# Substitutions in a nanobody against a Chryseobacterium peptidase

Target, a Chryseobacterium peptidase or one domain of it: MTKINITAKIEKNGESFLFYINIFNISEETLKFNLSNNTGGLARETIHLYDKNKNRLNKGVSYMTPINNVTSLTSIETGESTQVILKANLEEIENDLFLEFKGANFNVKKDKTYYFQIEYLDTKSDMIPFNID

Starting nanobody, numbered sequentially along the chain: QVQLQESGGGLVQAGGSLRLSCAASGRTAFIYQVAWFRQTPGKEREFVAAIIWKDDITLYADSVKGRLTISRGNAKNTVSLQMNVLKPDDTAVYYCAARLYGNSEDNTYWGQGTQVTVSS

Folding the sequences together gives this model.
Amino acid sequence: MTKINITAKIEKNGESFLFYINIFNISEETLKFNLSNNTGGLARETIHLYDKNKNRLNKGVSYMTPINNVTSLTSIETGESTQVILKANLEEIENDLFLEFKGANFNVKKDKTYYFQIEYLDTKSDMIPFNID
Amino acid sequence: QVQLQESGGGLVQAGGSLRLSCAASGRTAFIYQVAWFRQTPGKEREFVAAIIWKDDITLYADSVKGRLTISRGNAKNTVSLQMNVLKPDDTAVYYCAARLYGNSEDNTYWGQGTQVTVSS
């Protein structure tokens, strides 16, 4: 039985993107999650990007070792939700462009459409389109 | 592609200090993170310390906190590992590694290693 539901919304501000992720506890028990991205672990483990043809992009992982520190757990009561905000910036290096989250990066191109999806506890959000311009 | 060259290893007595250096060349503009790992015979490489190139955020293994310090070196595209209060257990080959931006699963490049030997 699925214990959570996940939705996402994307806001663009110049070369920055904010990914608002809402996680709803639809189970009959209190759930506890590590939802921190302070060390980049959440982005590394949960983000999927796709091109316009819905092919998954390779994810550049920013850290060379597993981060095994649990910084905090968030408790979500039955019927409640919580929001996590992931920020990404565009980084241009020579002729390449990267969409960089803390912990993960993706090679992208200007004037292209991509899809964002987050997967947590075997639950996926919808694929949300957004443009790099 | 980057090339990494470690230096500064050697023999030191317990309680002593060493400063390791890692020089990067090649596509250094793409470096995201530089890290030090160490390896003793018969064991897997062990993470020691890392520095994020863009903002100089540092990360340390618990076993070395307070004794080892990673920093940007004085020379362009270099990283240093200051090693203080050395113990015989710190004896290992120390490797510099760089992780680059990119969409390749294998975006990590390694140096050849430098031996550190700590005697009693």

All structures and changes in binding were predicted, and none was measured.

(1) In the F30Y variant, the binder's predicted hold on the target was stronger. F30, in CDR1, had packed against target I93, E94, D96 and F98. Tyrosine kept that packing and added hydrogen bonds to D96 and the I93 backbone, suggesting that this partly acidic patch suited a ring with a hydroxyl. Binder G102 and N103 also gained backbone hydrogen bonds. This candidate became the incumbent, the best design so far.

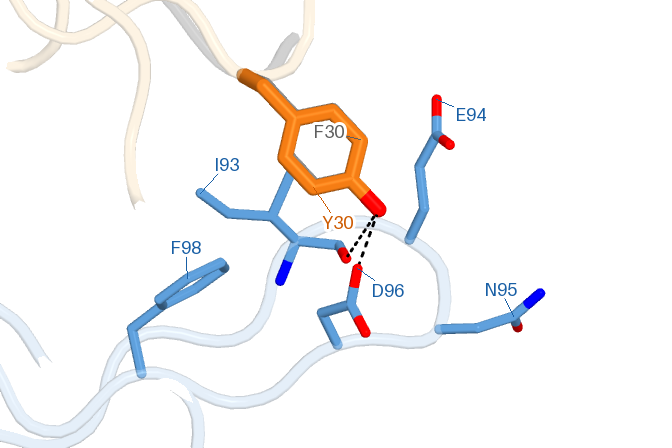
F30Y beside target I93, E94, D96 and F98, with the old side chain gray, the new one orange and target residues blue. Only one of the repeated predictions is pictured each time, with dashes for its possible hydrogen bonds; only those that persist from model to model count as bonds in the text.

(2) Built from the incumbent, Y30I/N103R was predicted to be the weaker binder. I30 lost the tyrosine's hydrogen bonds and only grazed target I93, while R103, in CDR3, lost the backbone hydrogen bond to target V61. The pose shifted, and binder Q33 and F37 no longer packed on target M64. Either substitution could have been responsible, and both were discarded.

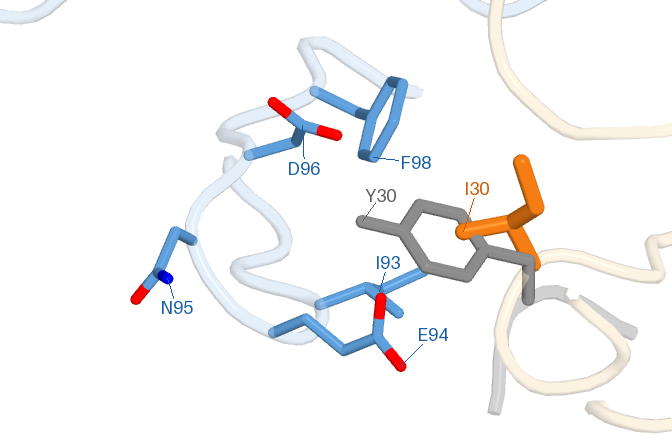
Y30I beside target I93, E94, D96 and F98.

(3) Adding Y101L was expected to weaken binding. Y101, in CDR3, had lain against target E91, I93, F98, E100 and N105 and hydrogen-bonded to E100. Leucine reached only F98 and N105, probably because it was too small to span this strand surface. Y101 was retained.

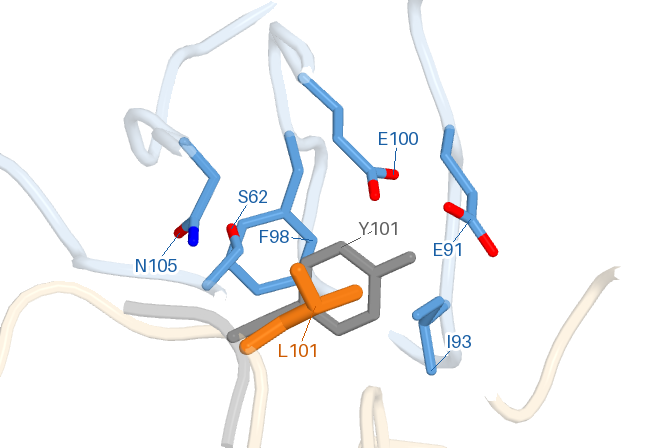
Y101L beside target E91, I93, F98, E100 and N105.

(4) L100I had essentially no effect on predicted binding. Neither side chain at this CDR3 position made steady contact with the target. Backbone hydrogen bonds from binder G102 to target N58 and from binder N103 to target V61 disappeared without evident cost. The incumbent stood.

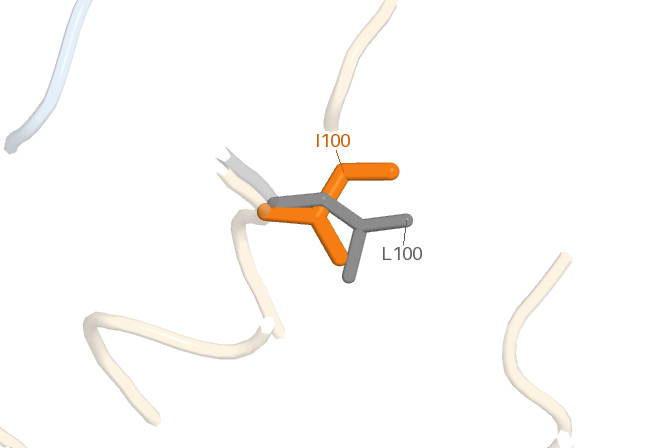
L100I, with no target residue close enough to be drawn.

(5) With Y30P, the modelled binder held the target far more loosely. Proline still touched target I93, E94 and F98 but lost D96 and the tyrosine's hydrogen bonds. The pose shifted, and binder Q33 and A35 lost their packing on target M64. Proline's constrained backbone may have distorted CDR1, compounding the loss of the phenol. It was rejected.

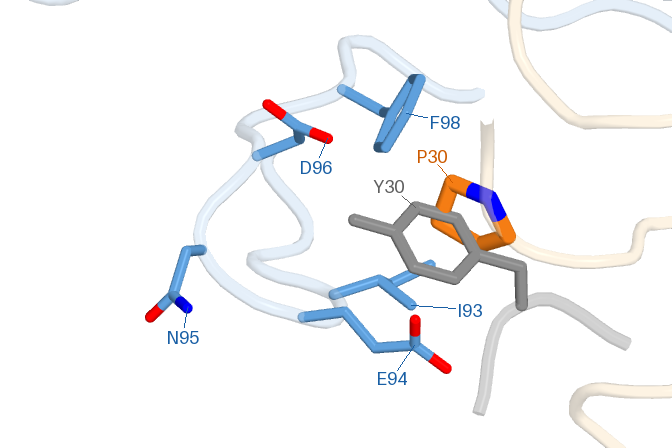
Y30P beside target I93, E94, D96 and F98.

(6) The predicted consequence of G102L was weakened binding. The backbone of G102, in CDR3, had hydrogen-bonded to target N58 and N105. Leucine lost these bonds and merely brushed target F98, and binder N103 lost its bond to target V61. A side chain here probably disturbed the loop's close approach, and glycine was kept.

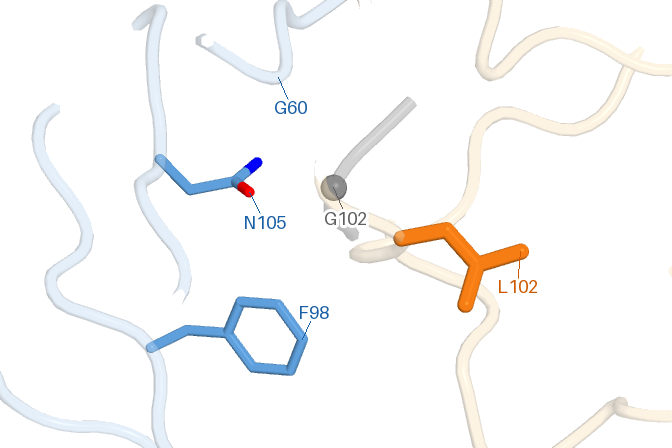
G102L beside target G60, F98 and N105.

(7) In the R99K/Y101W variant, the computed hold on the target was stronger. Within CDR3, K99 kept the arginine's packing on target M64 but lost its hydrogen bond to the V61 backbone. W101 covered the same target residues as tyrosine without bonding to E100, which gained a hydrogen bond from binder Y32 instead. The broader indole may have fitted the surface around target I93 and F98 better, but neither substitution was tested alone. Both entered the incumbent.

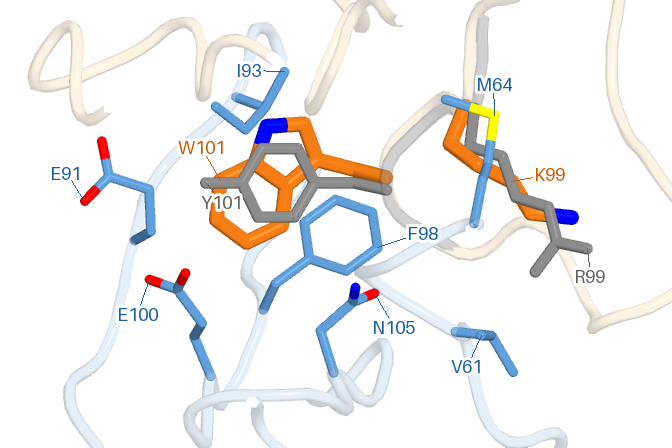
R99K/Y101W with target V61, M64, E91, I93, F98, E100 and N105.

(8) The E105A variant of the new incumbent was predicted to be neither appreciably stronger nor weaker. Binder E105, in CDR3, had formed a salt bridge with R44 on a target helix, whereas alanine made only glancing contact with R44 and V61. The bridge apparently contributed little, as is common when ion pairs compete with water. E105 remained.

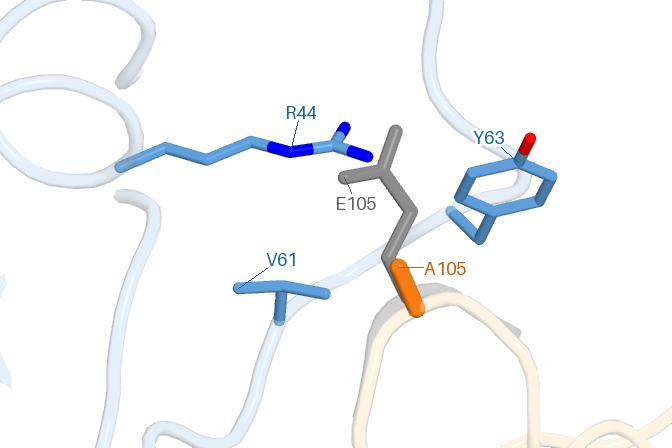
E105A beside target R44, V61 and Y63.

(9) Adding A29I/G102F was expected to make binding much weaker. I29, in CDR1, packed on target E94 as alanine had. F102 packed on target D96 and F98 but lost the glycine's backbone hydrogen bonds. Binder Y30 also lost its packing on D96, and binder N103 its bond to target V61. The resemblance to G102L pointed to position 102, although A29I could not be cleared. Neither was kept.

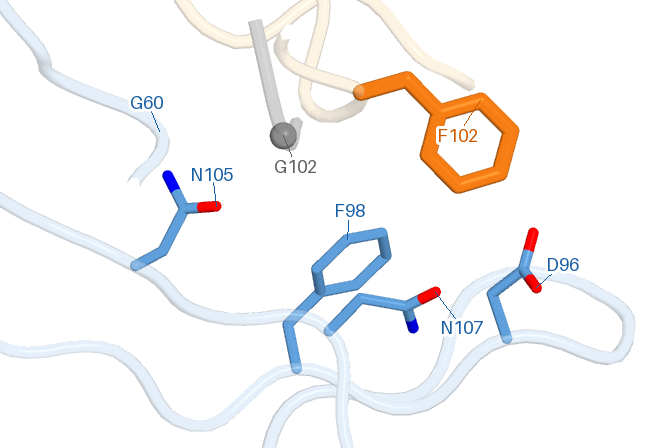
G102F beside target G60, D96, F98, N105 and N107.

(10) Y30N/N103H was strongly unfavorable for predicted binding. In the incumbent, Y30 had packed on target I93, E94 and D96 and hydrogen-bonded to D96, while N103 had bonded to the target V61 backbone. The candidate could not be placed reliably on the target, so its contacts offered no explanation. Loss of the ring at position 30 was a plausible but unisolated cause. The incumbent was unchanged.

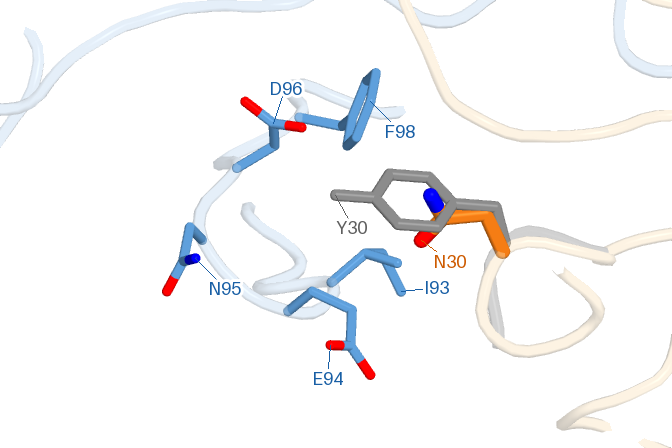
Y30N, laid onto the incumbent's pose, beside target I93, E94, D96 and F98.

(11) Once T108I was introduced, the modelled binder bound more tightly. T108, in CDR3, had scarcely reached target M64, whereas isoleucine packed against it. Exchanging a hydroxyl for more hydrocarbon probably improved the nonpolar enclosure of the methionine. Binder K99 and E105 also gained packing on target V61. This candidate became the incumbent.

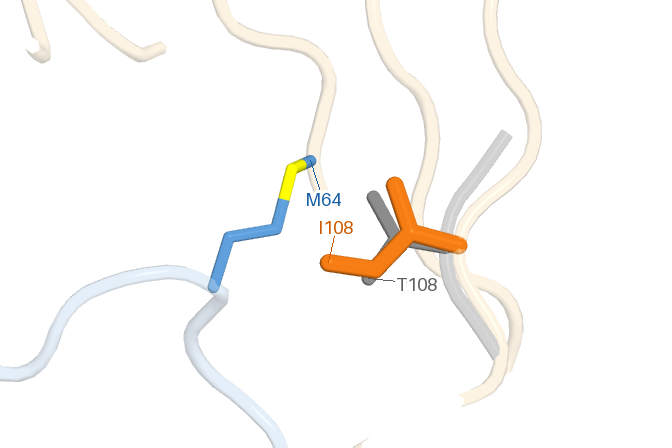
T108I beside target M64.

(12) The predicted consequence of E105A, now combined with I108, was preserved binding. Alanine gave up the salt bridge with target R44 but kept the packing on target V61, again suggesting that the charge was dispensable. It was not adopted.

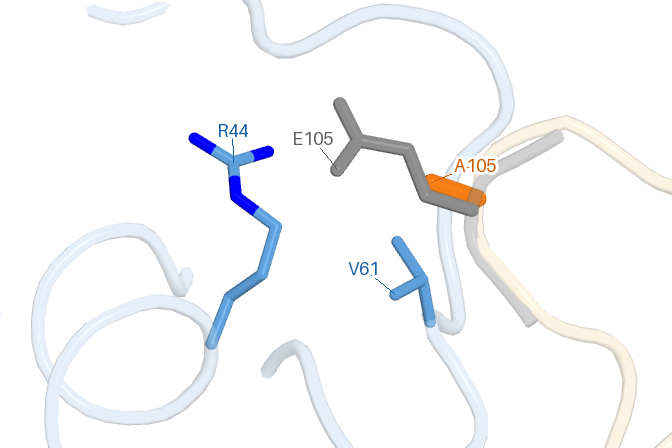
E105A beside target R44 and V61.

(13) In the Y30R variant, the predicted hold on the target was weaker. Arginine formed salt bridges with target E94 and D96 and still touched F98, and binder R27 gained a salt bridge with E94. However, the tyrosine's packing on I93, E94 and D96 was lost. Charge pairing apparently could not replace the ring's fit, and Y30 stayed.

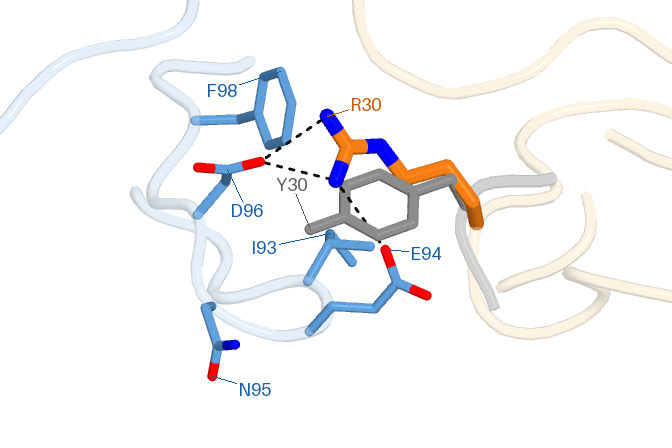
Y30R beside target I93, E94, D96 and F98.

(14) Built from the incumbent, W53P/D56G was computed to bind about equally well. Neither CDR2 position made steady target contact before or after substitution. The neighboring binder K54 lost its salt bridge with target E91 at no apparent cost. The pair was not carried forward.

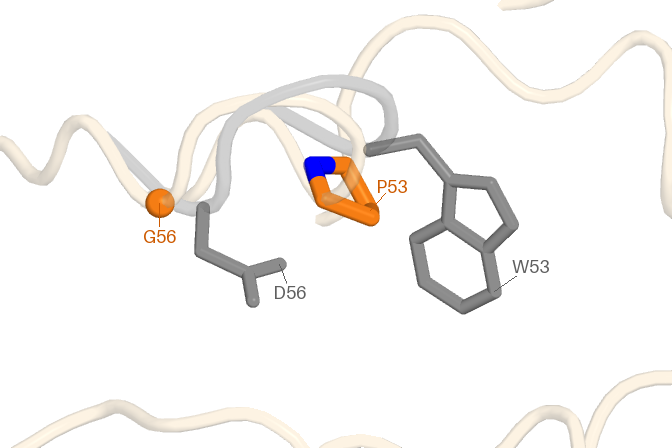
W53P/D56G, with no target residue close enough to be drawn.

(15) Adding N103E was expected to make little difference to binding. Glutamate kept the asparagine's hydrogen bond to target V61, which joined backbone to backbone and so needed no particular side chain. N103 was retained.

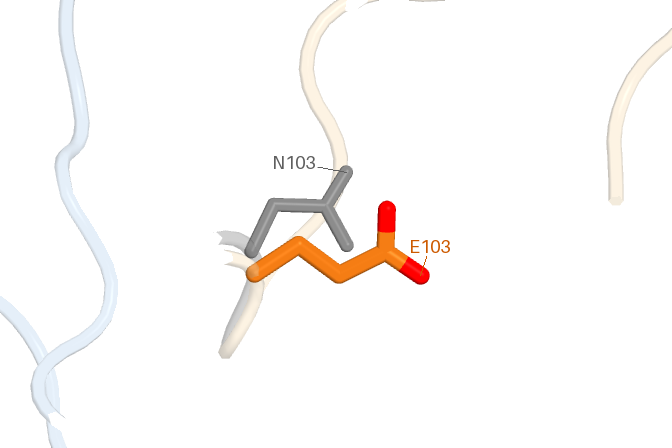
N103E, with no target residue close enough to be drawn.

(16) G102D was strongly unfavorable for predicted binding. Aspartate kept the backbone hydrogen bond to target N105, still bonded to target N58 and added packing on F98, while binder K99 lost its packing on target V61. These modest changes did not explain the size of the loss. Crowding or loop strain would fit all the replacements tried here, and burying a charge may have added to the cost. Glycine was kept.

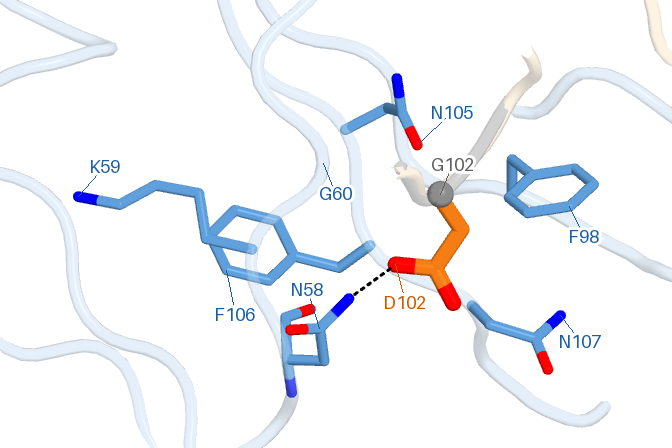
G102D beside target N58, G60, F98 and N105.

The best design overall was candidate 11, which carried F30Y/R99K/Y101W/T108I. It was predicted to bind far better than the starting nanobody, with a confidently modelled interface.

Final sequence: QVQLQESGGGLVQAGGSLRLSCAASGRTAYIYQVAWFRQTPGKEREFVAAIIWKDDITLYADSVKGRLTISRGNAKNTVSLQMNVLKPDDTAVYYCAAKLWGNSEDNIYWGQGTQVTVSS

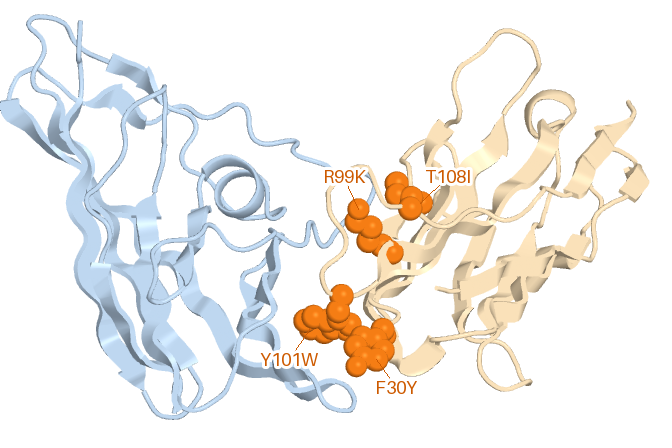
The final complex, with the target pale blue, the binder pale orange and side chains that differ from the start as orange spheres.

The predictions favored aromatic cover of the target surface around I93 and F98. At binder position 30, tyrosine combined packing with a hydrogen bond to target D96 and outperformed phenylalanine, arginine and proline. Position 101 favored a large ring: leucine was worse than tyrosine, and tryptophan succeeded in combination with K99. Binder Y32 supplied a hydrogen bond to nearby target E100.

On the target loop, M64 favored nonpolar enclosure. Binder I108 joined A35, F37, A97 and K99 around it, while Q33 hydrogen-bonded to its backbone. Binder position 102 favored glycine, whose backbone bonded to target N58 and N105.

The salt bridges from binder K54 and E105 appeared dispensable, and the substitutions L100I, N103E and W53P/D56G were tolerated without gain. The predictions argued chiefly against removing the ring at binder position 30 or 101, trading that packing for charge, or placing a side chain at position 102.